Side-chain preferences of a nanobody against a bacterial DUF4160 protein

The target is a bacterial protein containing a DUF4160 domain. Its site combines a largely hydrophobic helical face with neighbouring strand and loop residues.

Target sequence: MPKLFEYLGIIIMFYSNEHEPIHVHGKFQGMESKAELIIIDGKLVDILIKEVRGKRPLEPAKQKDFKEFVAAFSDQIIQRWIDYFVYHKSITCIHIEGRVKR

Starting nanobody (VHH): QVQLVESGGGLVQAGGSLRLSCAASGFLDRFAFTGWYRQAPGKQRELVAAIIIGGIKSYADFVKGRFTISRGNAKNTVYLQMNSLSVEDTAVYYCATAKGLSPNADFLDYWGQGTQVTVSS

A model of the two together, with the target as the first chain:
Amino acid sequence: MPKLFEYLGIIIMFYSNEHEPIHVHGKFQGMESKAELIIIDGKLVDILIKEVRGKRPLEPAKQKDFKEFVAAFSDQIIQRWIDYFVYHKSITCIHIEGRVKR
Amino acid sequence: QVQLVESGGGLVQAGGSLRLSCAASGFLDRFAFTGWYRQAPGKQRELVAAIIIGGIKSYADFVKGRFTISRGNAKNTVYLQMNSLSVEDTAVYYCATAKGLSPNADFLDYWGQGTQVTVSS
Repeated sequence: MPKLFEYLGIIIMFYSNEHEPIHVHGKFQGMESKAELIIIDGKLVDILIKEVRGKRPLEPAKQKDFKEFVAAFSDQIIQRWIDYFVYHKSITCIHIEGRVKR
Repeated sequence: QVQLVESGGGLVQAGGSLRLSCAASGFLDRFAFTGWYRQAPGKQRELVAAIIIGGIKSYADFVKGRFTISRGNAKNTVYLQMNSLSVEDTAVYYCATAKGLSPNADFLDYWGQGTQVTVSS
């Protein structure tokens, strides 16, 4: 599955699952959490952090960093989801310098 | 399990408009993808417009601004409003749906039979 972003050492990437909400995984030093993007009427209304079966979740500080990034970059994540799953386009990983703004 | 029937195609002058309809035997709002594809003679089938999970709408670069995808109130119909048509829009238009999304090219579960759109100059 393609890497989307690298942010504060966290690798953000897609996993394919045909029956789940739009989601991304954040991976850091063998730990992993999932962010589900809850979208209603084409608008993001919530981000739910979930555990990944068989993986330790991100530690609290990294999980906060992960959720903040997903919130700040949600439009780009959604567009890249469409590009990858609907248009079958290649995805290039983007390294994000510094912290995202709230 | 879901049957899709397109209608609304026909012959139209360049610059004109058509509205395509896709009638489904079930509700479409639970599918991760419902969309319109087209295939012109000698070309590969290509995505025109889609409604994806959460109600997000997406349009191919070549049709954005001229075409609008929408759902009917009863959620068993999807429409494609096509304005400012040109001869390059001549194709068979297909309605298609998928229960889930996959990077594989054959992810679509159900297709309609197609409706011909012919744009004359």

All structures and binding effects here are computed rather than measured, and may be mistaken. Residues are numbered sequentially along each chain, without an antibody scheme. The target's helix carries Trp81, Ile82, Phe85, Val86 and Tyr87, with His88 just beyond it, and the binder approaches mainly through its variable loops CDR2 and CDR3. Each round edits the best design so far, called the baseline, and is compared with it.

Round 1 makes the CDR3 edit Leu101→Pro, and the variant ranks higher. Leucine lies against the target's Trp81 and Phe85, whereas proline meets Trp81 and Glu18. The binder also gains contacts with target Tyr87 and loses a hydrogen bond to target His88. Proline restricts the backbone and may hold the loop in a suitable shape. This variant becomes the baseline.

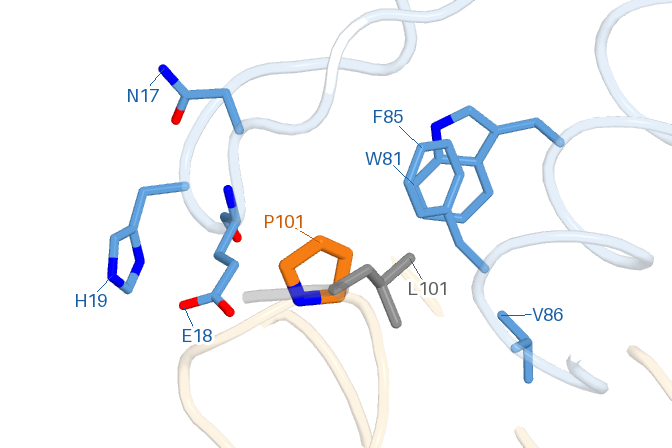
Leu101→Pro, with the old side chain in gray, the new in orange, and target residues including Glu18, Trp81 and Phe85 in blue. Each close-up shows one of several predicted models, with close polar atoms joined by dashes; the text counts only contacts that most of the models share.

Round 2 combines Tyr59→Arg in CDR2 with Pro103→Ala and Phe107→Tyr in CDR3, and is predicted to bind far better. In a shifted pose, Ala103 keeps proline's contact with target Val86, adds a backbone hydrogen bond to it and reaches Tyr87. Arg59 loses a backbone hydrogen bond to target Tyr87, and Tyr107 leaves target Glu18 to graze His88. Alanine has the amide hydrogen that proline lacks, a plausible advantage, although this round cannot separate the edits. All three are carried forward.

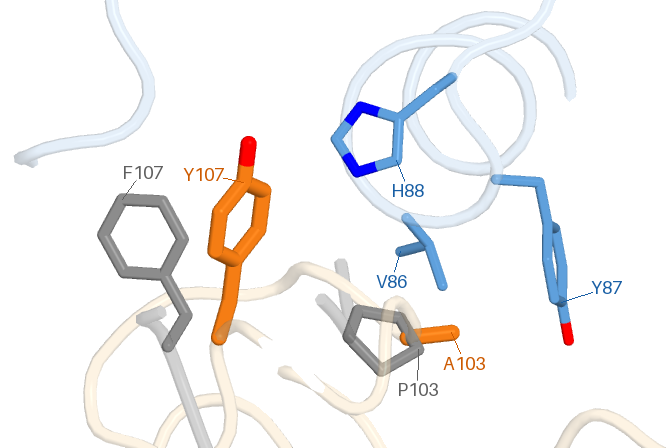
Pro103→Ala and Phe107→Tyr near target Val86, Tyr87 and His88, with the old binder overlaid on the new pose.

Round 3 joins Phe33→Arg in CDR1 to Ile56→Leu and Ser58→Asp in CDR2, and ranks far lower. The pose moves, position 58 loses its hydrogen bond to target Tyr87, and the hydrophobic contacts of positions 33 and 56 with target Val86, Ile39 and Ile82 fade or vanish. Two new charges beside a nonpolar surface may be costly, but no single edit can be blamed.

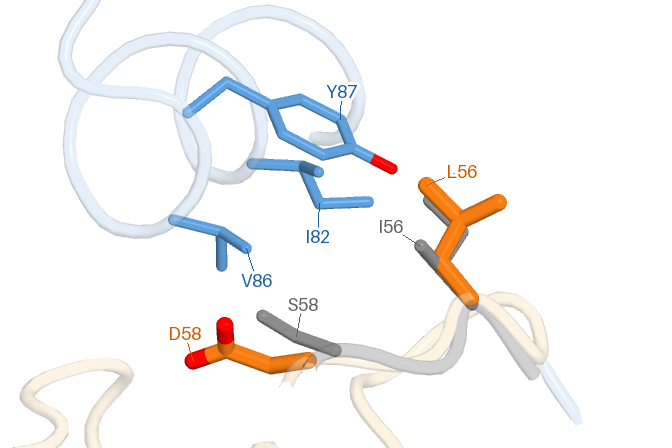
Ile56→Leu and Ser58→Asp near target Ile82, Val86 and Tyr87, with the old binder overlaid on the new pose.

In round 4, Ser58→Trp greatly underperforms in silico. Serine hydrogen-bonds to target Tyr87, while the tryptophan variant cannot be placed reliably. Its contacts are therefore unknown, though the indole ring is plausibly too large for this spot.

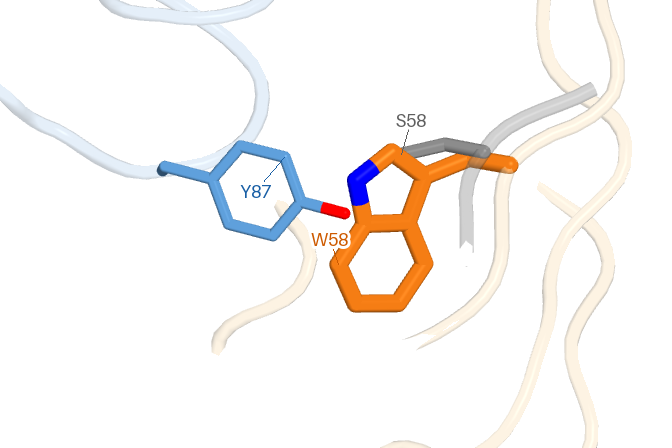
Ser58→Trp beside target Tyr87.

Round 5 applies Pro101→Leu, which is predicted to bind worse. Both residues touch the target's Asn17 and Trp81, but leucine gives up Phe85, and binder Ile53 parts from target Ile22. The preference seen in round 1 thus survives the change of pose, and proline stays.

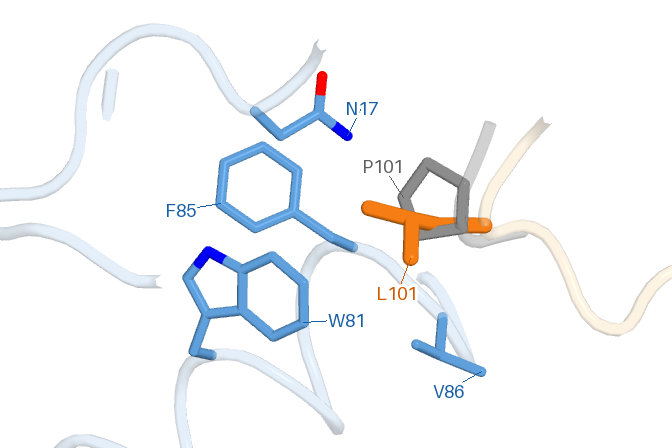
Pro101→Leu among target Asn17, Trp81, Phe85 and Val86.

With Phe33→Val in round 6, the design ranks lower. Phenylalanine reaches target Val86, whereas the shorter valine finds no lasting partner. Binder Ala103 also stops resting against target Val86 and Tyr87, although CDR3 gains contacts with His88. The ring may help to seat the neighbouring loop, and it is retained.

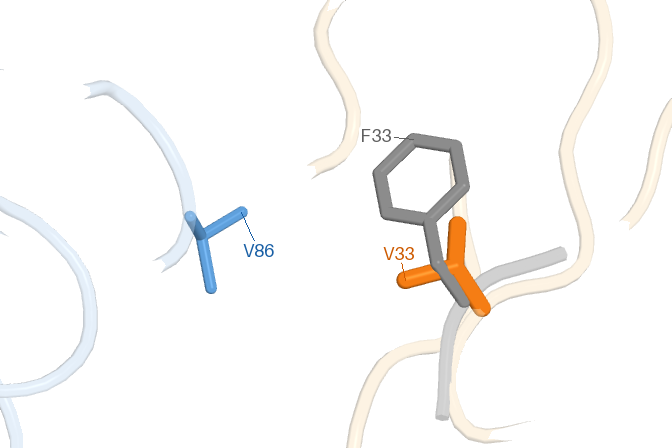
Phe33→Val beside target Val86.

Round 7 introduces Ser102→Ile in CDR3, and predicted binding is far worse. A hydrogen bond to target His88 gives way to nonpolar contact with Phe85. Contacts rearrange elsewhere too, with binder Ile53 leaving target Trp81 and binder Ile56 leaving target Ile82. Added hydrophobic surface seems a poor substitute for a small polar side chain here.

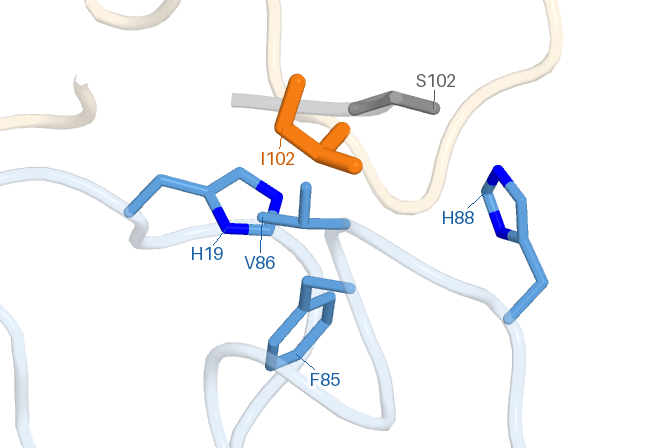
Ser102→Ile near target His19, Phe85, Val86 and His88, with the old binder overlaid on the new pose.

In round 8, Ser58→Thr outperforms the baseline in silico. Threonine preserves the hydrogen bond to target Tyr87 and also presses against that residue. Its extra methyl group probably improves the fit while leaving the hydroxyl available. Although some contacts lapse, including that of binder Phe33 with target Val86, this variant becomes the baseline.

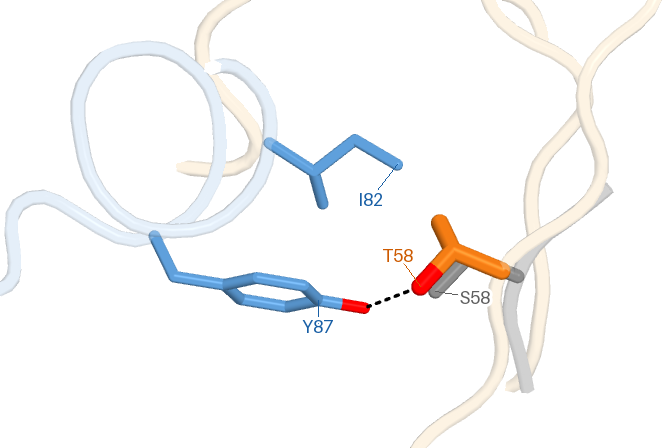
Ser58→Thr beside target Ile82 and Tyr87.

Round 9 makes the edit Thr58→Phe and ranks far lower. The ring lies against target Val86 and Tyr87 but cannot supply threonine's hydrogen bond, and binder Ala103 loses its contact with Tyr87. Together with the tryptophan result, this suggests that position 58 needs a compact side chain bearing a hydroxyl.

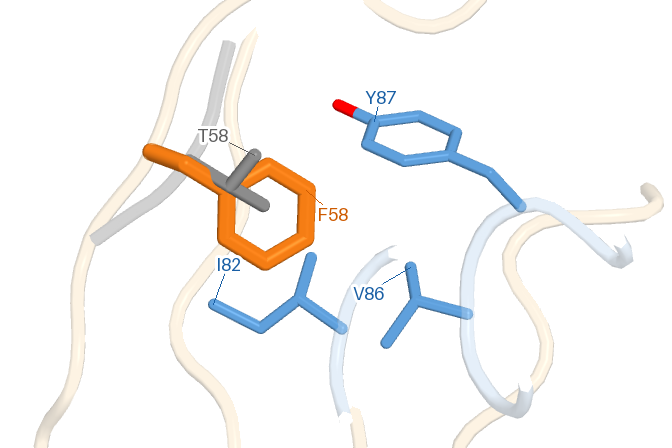
Thr58→Phe beside target Ile82, Val86 and Tyr87.

Round 10 combines Thr58→Ser, Arg59→Tyr and Pro101→Leu, and the result underperforms in silico. Ser58 maintains both kinds of contact with target Tyr87, while position 59 goes from a marginal contact to none that persists. Leu101 exchanges the target's Trp81 and Phe85 for Glu18. Losing these aromatic partners could explain the decline, in line with round 5, but the edits are confounded.

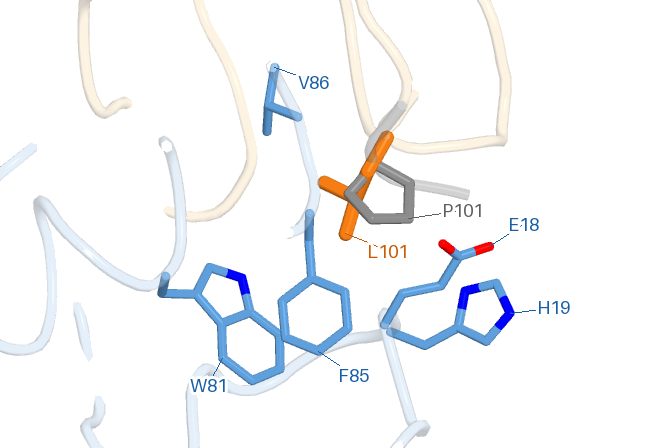
Pro101→Leu near target Glu18, Trp81 and Phe85.

In round 11, Ile53→Asp and Gly54→Val in CDR2 accompany Ser102→Tyr, and the variant is predicted to bind far worse. In the baseline, Ile53 nestles against target Ile22 and Trp81, Gly54 bonds to the backbone of target Asp41 and Gly42, and Ser102 bonds to target His88. The variant has no dependable pose. A charge in a hydrophobic patch and added bulk at two small positions are all possible causes.

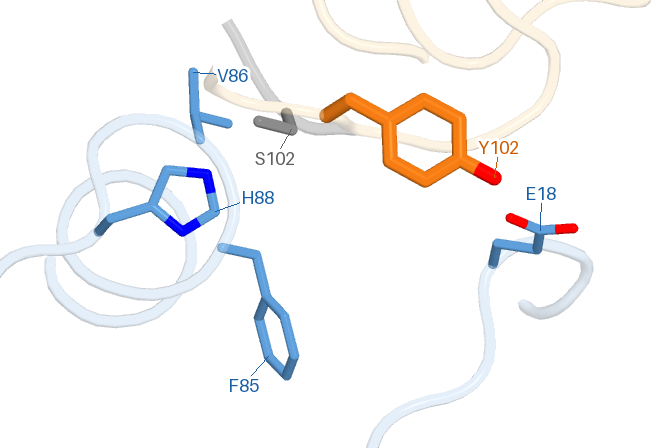
Ser102→Tyr near target Glu18, Phe85, Val86 and His88, with the variant overlaid on the earlier pose.

Ser102→Trp, in round 12, ranks far lower. Like isoleucine, tryptophan trades the hydrogen bond with target His88 for contact with Phe85. The binder's Ile52, Ile53 and Pro101 each lose a helix contact, despite new polar interactions that include a salt bridge from binder Asp61 to target Lys89. Bulk at position 102 appears to unsettle the wider hydrophobic interface.

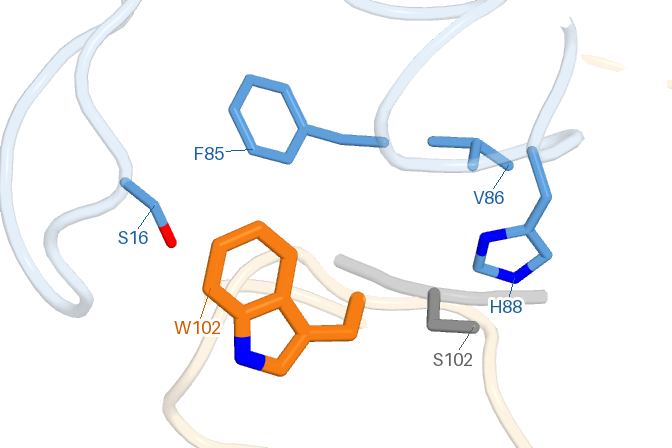
Ser102→Trp near target Ser16, Phe85, Val86 and His88.

Round 13 tests Arg59→Tyr alone, and the ranking is essentially unchanged. Either residue only brushes target Tyr87, so this position probably contributes little to the outcomes of rounds 2 and 10. The baseline keeps arginine.

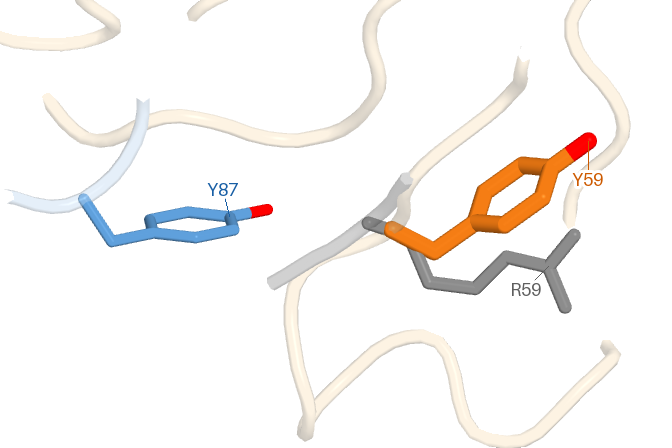
Arg59→Tyr beside target Tyr87.

Round 14 groups Thr58→Ser with the CDR3 edits Lys99→Arg and Ala103→Gly, and underperforms by a wide margin in silico. Ser58 remains engaged with target Tyr87, but Arg99 only skims target His19, where lysine rests closely. Gly103 loses alanine's backbone bond to target Val86 and its close fit against Val86 and Tyr87. The binder's Ile52 and Ile53 shed hydrophobic contacts as well. Glycine's flexibility and missing methyl group may loosen CDR3, though the other edits could share responsibility.

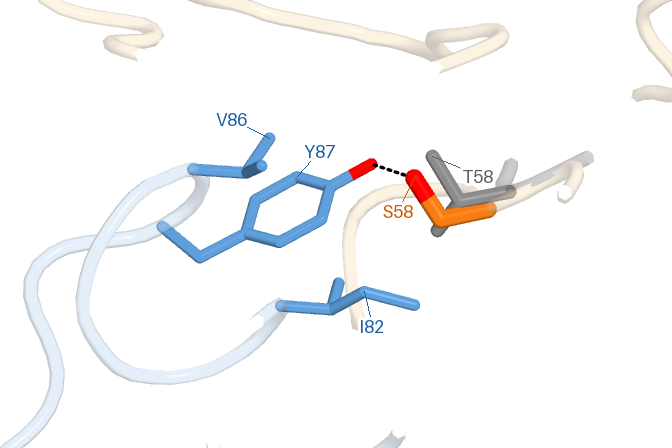
Thr58→Ser beside target Ile82, Val86 and Tyr87.

In round 15, Tyr107→Phe is predicted to bind about equally well. Both rings make only glancing contact with target His88, so the hydroxyl seems dispensable, and tyrosine stays. With round 13, this points indirectly to Pro103→Ala as the main source of the gain in round 2.

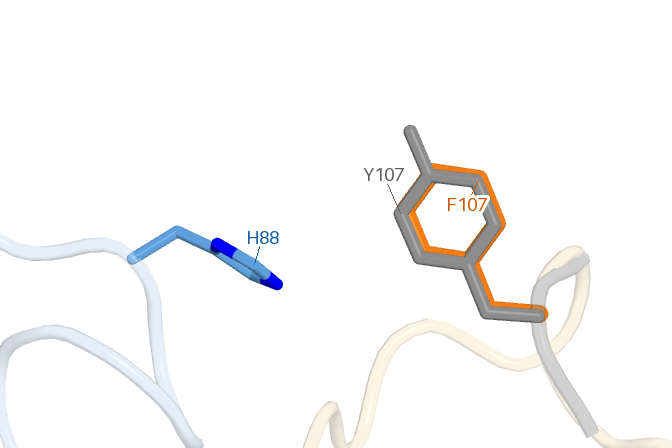
Tyr107→Phe beside target His88.

Round 16 introduces Gly54→Tyr, which ranks lower. The backbone hydrogen bonds to target Asp41 and Gly42 persist, and the ring adds contacts with target Pro21 and Ile39. However, binder Ile53 loses target Ile22, and binder Pro101 loses target Phe85. Accommodating the ring may cost more than its own contacts return.

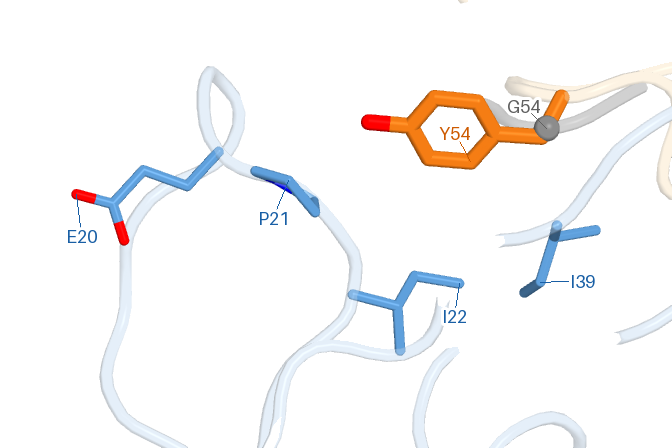
Gly54→Tyr among target Glu20, Pro21, Ile22 and Ile39.

The best design in the series is that of round 8, which ranks far higher than the start and has a confidently predicted interface. It carries Ser58→Thr, Tyr59→Arg, Leu101→Pro, Pro103→Ala and Phe107→Tyr.

Final sequence: QVQLVESGGGLVQAGGSLRLSCAASGFLDRFAFTGWYRQAPGKQRELVAAIIIGGIKTRADFVKGRFTISRGNAKNTVYLQMNSLSVEDTAVYYCATAKGPSANADYLDYWGQGTQVTVSS

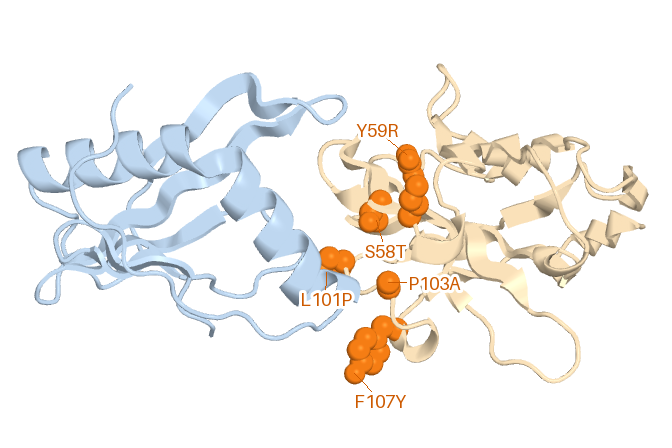
The final complex, with the target in pale blue, the binder in pale orange and side chains that differ from the start as orange spheres.

The predictions favor a binder that covers the target's helix with hydrophobic side chains and places small hydrogen-bonding residues around it. In CDR2, Ile52 covers target Trp81, Ile82 and Val86, Ile53 meets target Ile22 and Trp81, and Ile56 meets target Ile39, although none is varied alone. Gly54 pairs with the backbone of target Asp41 and Gly42. Target Tyr87, flanked by the binder's framework Leu47, is best served by the hydroxyl and methyl of Thr58. In CDR3, the favored arrangement puts Lys99 on target His19, a rigid Pro101 against target Trp81 and Phe85, a small polar Ser102 at target His88, and Ala103 with its backbone bonded to target Val86.

Binder positions 59 and 107 tolerate the exchanges tested, whereas position 33 prefers phenylalanine to valine. The predictions disfavor bulky side chains at 58 and 102 most strongly, and tyrosine at 54 or leucine at 101 less so. Evidence from combined edits also cautions against glycine at 103 and new charges facing the hydrophobic surface.